Antibody substitutions against a stress-response A/B barrel protein

The target is a stress-response A/B barrel domain-containing protein from the fungal group leotiomyceta, and the sequence used here may be just one domain of it. The antibody Fv sits on a site made of helix, strand and loop residues, some nonpolar and others polar or charged.

Target sequence: MTTTGVMHLVLFKLKDSLTEEQVKEFCDDMLALKSLCVHHETREPYIINSSGGRDNSPEGAQGGFTHGFVVEFSNEEQRDYYVFKDPAHQAFVKKNSPRFDDVRVLDYTKSVY

Starting design: VH: QVQLQESGPGLVKPSETLSLTCTVSGFEKDMGFYHWVRQAPGKGLEWLGVIQIYFIPHYNTPFTSRLTISVDTSKNQFSLKLSSVTAADTAVYYCARSLYQPIGHWGQGTLVTVSS VL: EIVLTQSPDFQSVTPKEKVTITCRASQSISRYLHWYQQKPDQSPKLLIKHASELVSGIPSRFSGSGSGTDFTLTINSLEAEDAATYYCQQSLNRIRTFGQGTKLEIK

Backbone model:
């Protein structure tokens, strides 16, 4: 018996030059992926949960990253599809890549230490 | 099947910019990683840098000041520009692709000679 | 920078022999190590991925092992066509590095 849930942690370094409206649009687009991403085989949404927000860490260890998001998948196959194949995710990156300077990703399977 | 093909001039003068292009079949089909690797005559493989489509490139440390990797999605191409070349930059240049970490697809390579 | 050091640099071998090539990483790279074969005037070809996974279409006489810092490529019962240069390569992070190469020649 194993848990297979996969957490996908994404940090974005959004450009300082963005307006508040542009930042909101970026975040809305990122969160909309939960409904827009459907798996090619099932044709069903496959993201279990997604959340995110602006950094407010007081420790000064954020390394210039401004926003963080967490995306939950049922398994590694669905995470791999999202990252490498999903056309809605690809469209999000294509549209929004002019708005960030860097991205950092860390993924883990729940309860695997 | 993903195919990669290098193109560009085979001869470059010292101090000028070496410029190469890699044409990729099915470039926007996935979020793959695209690499430049070179091999000086009789020497080993030297990794130069990588770009994932729509993201910023990452370069091997000695090349950060001279190397630019860029993408033109409308032409299914990614490019290398290496400025201020010397004879030490004479090599066969490969473009290559990875998806799940190992570099699985390689171009045929193109020899670039830096000479007066 | 993660440095990969291969041993030996060169080996002259007889067909049917077992050949072992090592790769040592300057820091732990877990299983993020891959092996490539390059024959004269050809592009590199992936043989083994993630330390020990044989790539489809590669003969079963090739195998890989190791984790962390010490890795091995083994060729059981060498064939004449295996004369080539072999490279290890790490993919722990965005910056990749290759070992210096091991050249095998057939007697």
């Amino acid at each position: 018996m194993t848990t297979t849930g996969v957490m996908h942690l994404v940090l974005f370094k959004l450009k300082d030059s963005l307006t508040e409206e542009q930042v909101k649009e970026f975040c809305d687009d990122m969160l909309a992926l939960k409904s827009l991403c459907v798996h090619h085989e099932t044709r069903e949404p496959y993201i279990i949960n997604s959340s995110g927000g602006r950094d407010n860490s007081p420790e000064g260890a954020q390394g210039g990253f401004t926003h963080g998001f967490v995306v939950e998948f049922s398994n590694e196959e669905q995470r791999d599809y999202y990252v490498f194949k999903d056309p809605a995710h690809q469209a999000f990156v294509k549209k929004n890549s002019p708005r960030f300077d860097d991205v950092r990703v860390l993924d883990y399977t729940k309860s695997v230490y | 099947q993903v195919q990669l093909q290098e193109s560009g001039p085979g001869l470059v003068k010292p101090s000028e910019t070496l410029s190469l292009t890699c044409t990729v079949s099915g470039f926007e089909k996935d979020m793959g990683f695209y690499h430049w690797v070179r091999q000086a005559p009789g020497k080993g493989l030297e990794w130069l840098g990588v770009i994932q489509i729509y993201f910023i490139p990452h370069y091997n440390t000695p090349f950060t000041s001279r190397l630019t990797i860029s993408v033109d999605t409308s032409k299914n191409q990614f490019s290398l520009k290496l400025s201020s070349v010397t004879a030490a930059d004479t090599a066969v240049y490969y473009c290559a692709r990875s998806l799940y970490q190992p570099i699985g697809h390689w171009g045929q390579g193109t020899l670039v000679t830096v000479s007066s | 920078e993660i440095v990969l050091t291969q041993s030996p640099d060169f080996q002259s071998v007889t067909p049917k022999e077992k050949v072992t090539i090592t790769c040592r990483a300057s820091q732990s790279i877990s299983r993020y190590l891959h092996w490539y074969q390059q024959k004269p005037d050809q592009s590199p070809k992936l043989l083994i991925k993630h330390a020990s996974e044989l790539v489809s279409g590669i003969p079963s006489r090739f195998s890989g092992s190791g984790s962390g810092t010490d890795f091995t490529l083994t060729i059981n019962s060498l064939e004449a066509e295996d004369a080539a240069t072999y490279y290890c390569q790490q993919s722990l992070n965005r910056i990749r590095t290759f070992g210096q190469g091991t050249k095998l020649e057939i007697k």

All structures here are computed, and every judgment about binding comes from a prediction of the interface, not from a measurement. Antibody residues are labelled heavy or light and numbered sequentially along each chain. Each mutant is made from, and compared with, the best design so far, called the baseline.

What happens with valine in place of heavy Met31 and isoleucine in place of heavy Tyr54? The methionine rests on target Phe84, Gln90 and Val93, with a backbone hydrogen bond to Phe84. The tyrosine lies against target Val93 and Lys94, and its backbone hydrogen-bonds to Ser97.

The mutant ranks far lower and cannot be placed reliably on the target. Smaller, beta-branched side chains may fill these spaces poorly, but the loss cannot be assigned to either substitution alone.

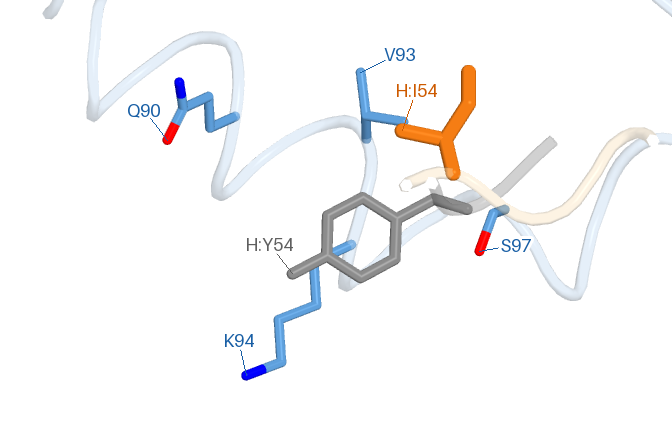
Isoleucine (new, orange) in place of heavy Tyr54 (old, gray), laid onto the earlier pose, with target Gln90, Val93, Lys94 and Ser97 (blue). These views use one predicted model apiece and draw its polar contacts as dashes; the description keeps to bonds found in a majority of the models.

Heavy Asp30 leans on target Lys85 and forms a salt bridge with it. How does phenylalanine fare in its place?

Predicted affinity falls, so aspartate stays. The phenylalanine finds no lasting partner and the antibody shifts. New hydrogen bonds form to target Val83 and Asp80, but heavy Met31 loses its hydrogen bond and its contact with target Gln90, and heavy Glu28 loses a salt bridge to target Lys94. The aspartate's charge pairing probably helps position this loop.

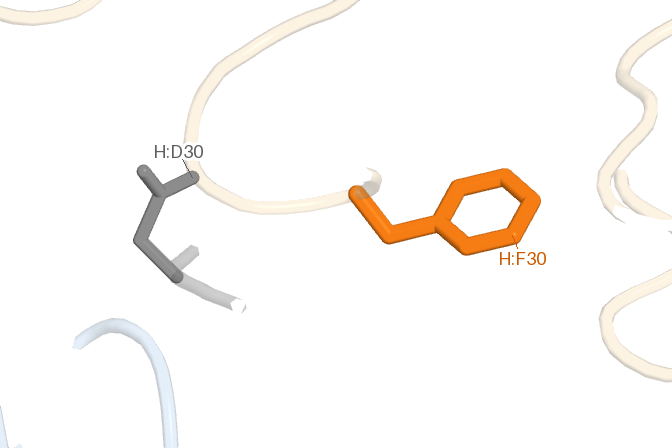
Phenylalanine in place of heavy Asp30, with the old antibody laid onto the new pose.

Heavy Phe55 nestles among target Val93, Phe100 and Val103. What does tyrosine do in its place?

The substitution is predicted to be neutral and is not kept. The ring touches the same residues, suggesting that the added hydroxyl is tolerated. Elsewhere, the bridge from heavy Glu28 to target Lys94 disappears.

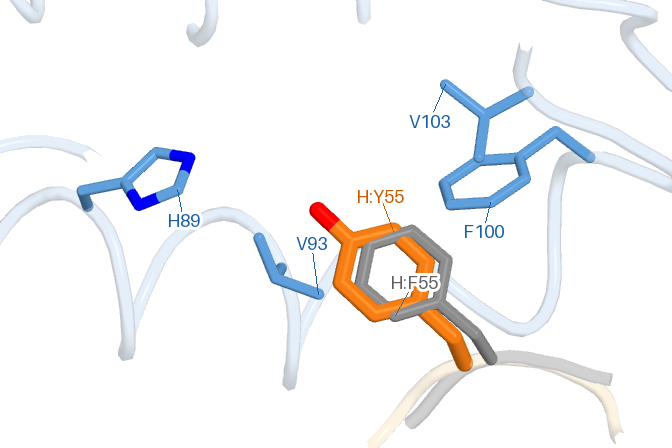
Tyrosine in place of heavy Phe55, with target His89, Val93, Phe100 and Val103.

What follows from threonine in place of heavy Lys29, together with histidine in place of heavy Met31? The lysine only grazes target Gln90, while the methionine contacts target Phe84, Gln90 and Val93.

This mutant scores far below the baseline, and no dependable pose emerges. A rigid, polar ring may be a poor replacement for flexible methionine, although the threonine could also contribute.

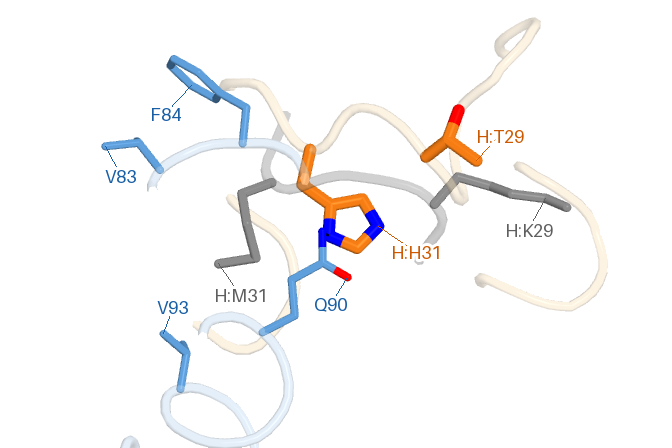
Histidine in place of heavy Met31 and threonine in place of heavy Lys29, with target Val83, Phe84, Gln90 and Val93.

Heavy Tyr100 lies against target Asp80 and Phe84. What is the effect of histidine in its place?

Predicted affinity rises, and the mutant becomes the baseline. Histidine keeps both contacts, so they do not explain the gain, though a smaller ring that can take a positive charge may suit the nearby aspartate. The heavy Glu28 salt bridge is lost again and appears dispensable.

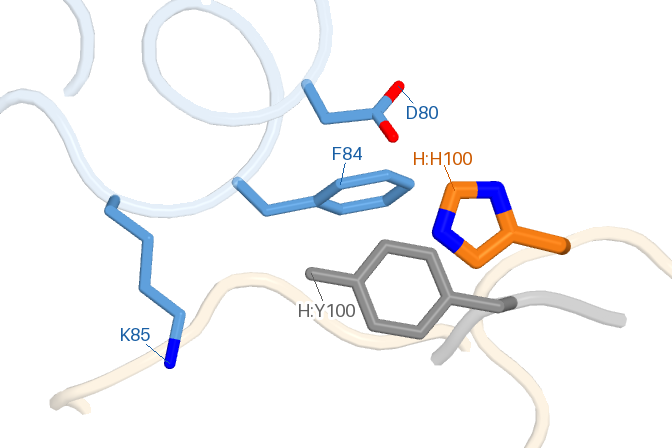
Histidine in place of heavy Tyr100, with target Asp80, Phe84 and Lys85.

How does the design respond to leucine in place of heavy Ile56 and lysine in place of heavy His100? The isoleucine just brushes target Asp101, and the histidine sits on target Asp80 and Phe84.

It ranks higher, and both substitutions are carried forward. Leucine still only brushes target Asp101, while lysine keeps the histidine's contacts and adds a salt bridge to target Asp80. That charge pair is the likelier cause, but this mutant does not separate the two substitutions.

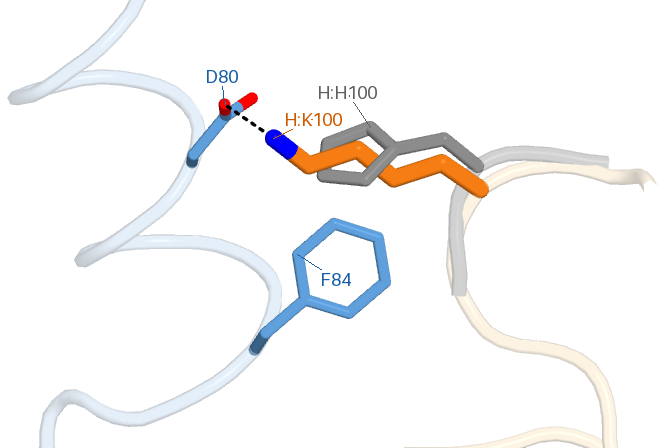
Lysine in place of heavy His100, with target Asp80 and Phe84.

Light Arg31 has no consistent contact with the target. What comes of lysine in its place?

The mutant scores about level with the baseline, and arginine stays. Lysine does not engage the target either, so exchanging one positive side chain for another presumably changes little.

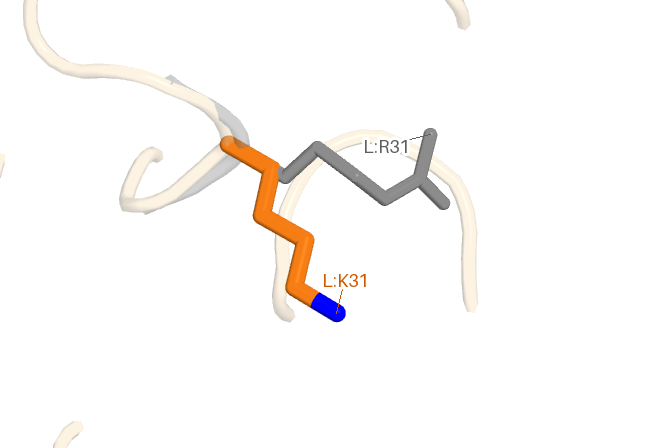
Lysine in place of light Arg31.

What about leucine in place of heavy Ile53, which has no regular partner on the target?

Predicted affinity is essentially unchanged, and the baseline stands. Leucine also lacks a partner, and the loop seems to accommodate either isomer.

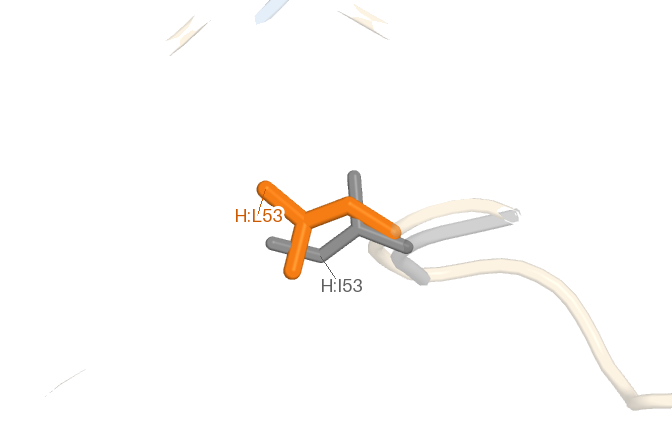
Leucine in place of heavy Ile53.

What results from tyrosine in place of both heavy Phe55 and heavy Lys100? The phenylalanine contacts target Val93, Phe100 and Val103, while the lysine touches target Phe84 and pairs with Asp80.

Together the substitutions are predicted to be deleterious, and neither is kept. Both tyrosines preserve the packing, but the salt bridge to target Asp80 is gone. Since tyrosine at heavy position 55 was neutral on its own earlier, the missing charge is the probable cause.

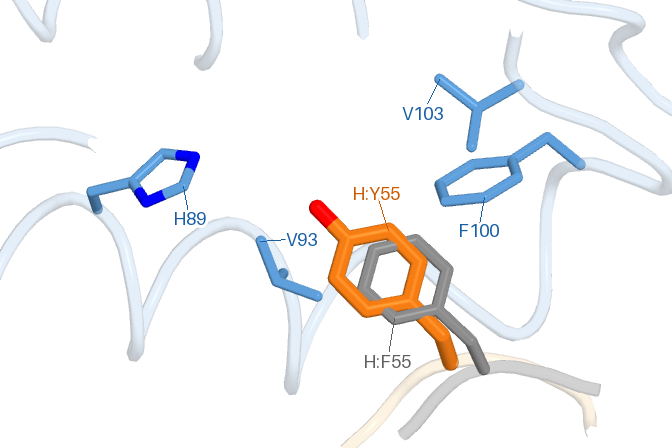
Tyrosine in place of heavy Phe55, with target His89, Val93, Phe100 and Val103.

Heavy Phe55 thus remains against target Val93, Phe100 and Val103. How does serine do in its place?

Predicted affinity falls steeply. Serine makes only glancing contact with target Val93 and Ser97, and a new contact between heavy Met31 and target Val93 does not compensate. With tyrosine tolerated here, this nonpolar patch seems to need the bulk that a ring provides.

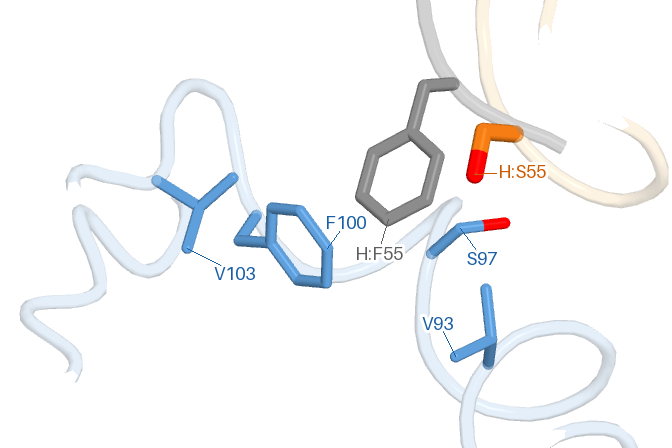
Serine in place of heavy Phe55, with target Val93, Ser97, Phe100 and Val103.

In the baseline, heavy Met31 touches target Phe84 and Gln90 and shares a backbone hydrogen bond with Phe84. What happens with glutamine in its place?

The mutant scores far below the baseline. Glutamine touches the same residues, but the backbone hydrogen bond is lost, as is the packing of heavy Asp30 against target Lys85 and of heavy Lys100 against target Phe84. Although similar in length to methionine, the polar side chain probably settles less well against the aromatic ring, loosening nearby contacts.

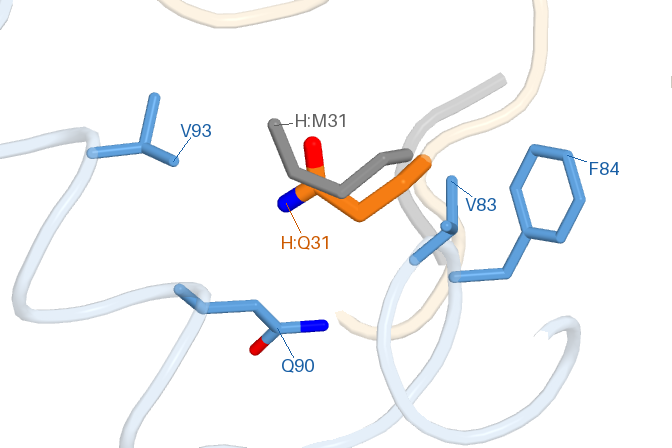
Glutamine in place of heavy Met31, with target Val83, Phe84, Gln90 and Val93.

Light Arg94 forms a salt bridge with target Asp102 and a hydrogen bond to the backbone of target Val103. What does lysine do in its place?

This mutant ranks lower, so arginine is retained. Lysine keeps the salt bridge but not the hydrogen bond. Arginine's broad guanidinium group can reach several partners at once, which may be why charge alone does not replace it.

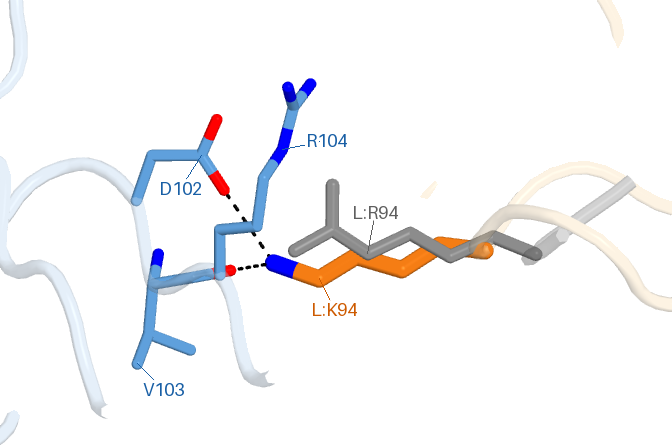
Lysine in place of light Arg94, with target Asp102, Val103 and Arg104.

Heavy Gln52 makes no sustained contact with the target. What is the effect of asparagine in its place?

The substitution is predicted to be beneficial and joins the baseline. Asparagine has no sustained contact either, but other residues rearrange. Heavy Tyr54 gives up target Lys94 and Ser97 and gains Phe100 and Val103, heavy Phe55 leaves target Phe100, and the backbone of heavy Lys29 hydrogen-bonds to target Gln90. The shorter side chain may act indirectly, reshaping its loop so that the tyrosine reaches the nonpolar patch.

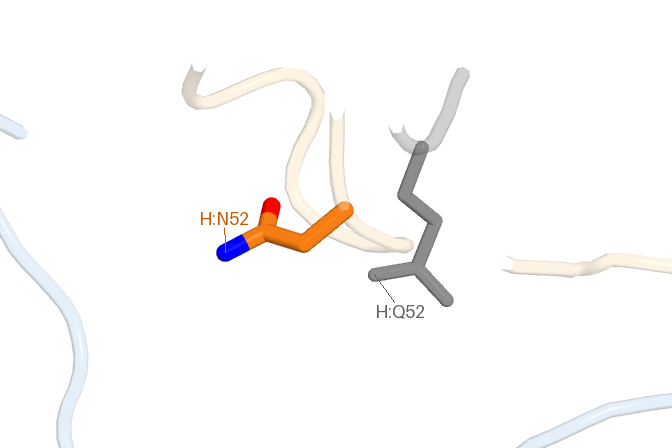
Asparagine in place of heavy Gln52.

Heavy Tyr54 now lies among target Val93, Phe100, Val103 and Val105. How does aspartate fare in its place?

Predicted affinity falls sharply, and the mutant has no trustworthy pose. Removing a large ring and putting a charge among nonpolar side chains likely costs both packing and favorable contact with water.

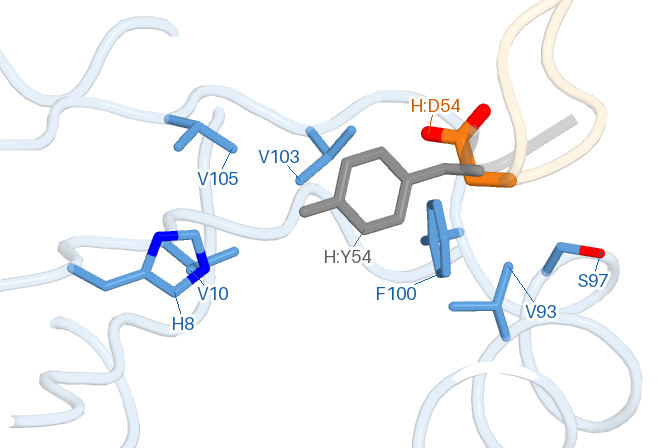
Aspartate in place of heavy Tyr54, with target His8, Val10, Val93, Ser97, Phe100, Val103 and Val105.

Heavy Lys100 now meets the target through its salt bridge to Asp80. What follows from tyrosine in its place?

The mutant ranks far lower, and lysine stays. Tyrosine rests on target Asp80 and Phe84, and heavy Ile53 also reaches that phenylalanine, but the salt bridge is lost. This lone substitution supports the inference that charge pairing matters more here than added packing.

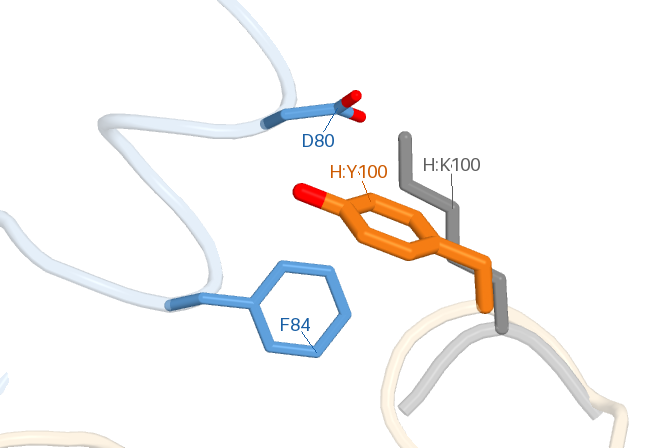
Tyrosine in place of heavy Lys100, with target Asp80 and Phe84.

The best design overall has asparagine in place of heavy Gln52, leucine in place of heavy Ile56 and lysine in place of heavy Tyr100. It ranks far higher than the starting design, and its interface is predicted with confidence.

Final design: VH: QVQLQESGPGLVKPSETLSLTCTVSGFEKDMGFYHWVRQAPGKGLEWLGVINIYFLPHYNTPFTSRLTISVDTSKNQFSLKLSSVTAADTAVYYCARSLKQPIGHWGQGTLVTVSS VL: EIVLTQSPDFQSVTPKEKVTITCRASQSISRYLHWYQQKPDQSPKLLIKHASELVSGIPSRFSGSGSGTDFTLTINSLEAEDAATYYCQQSLNRIRTFGQGTKLEIK

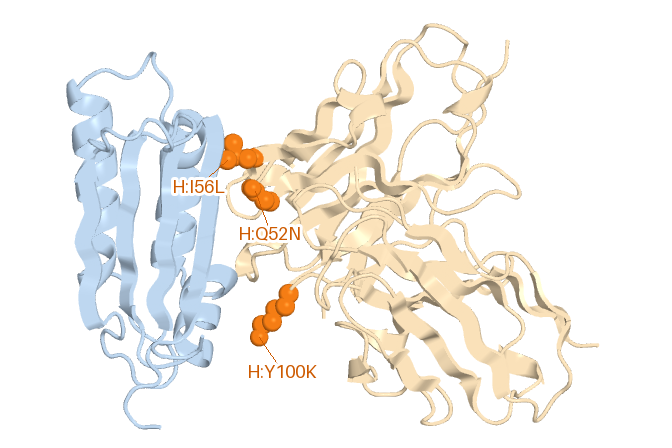
The final complex, with the target pale blue, the antibody pale orange and the side chains that differ from the start as orange spheres.

Against this target, the predictions favor aromatic side chains at heavy positions 54 and 55, over the nonpolar patch of target Val93, Phe100, Val103 and Val105. They prefer asparagine to glutamine at heavy position 52, apparently for loop shape. Heavy Leu56 ends up against target Phe100 through Val103, though its own contribution is untested. Beside target Phe84 and Gln90, they favor methionine at heavy position 31, with its backbone hydrogen bond intact.

They also favor matched charges: lysine at heavy position 100 for target Asp80, aspartate at heavy position 30 for target Lys85, and arginine at light position 94 for target Asp102. The changes to avoid, by these predictions, are small polar or acidic residues on the nonpolar patch, polar replacements for the methionine, lysine in place of light Arg94, and aromatic rings where a salt bridge can form.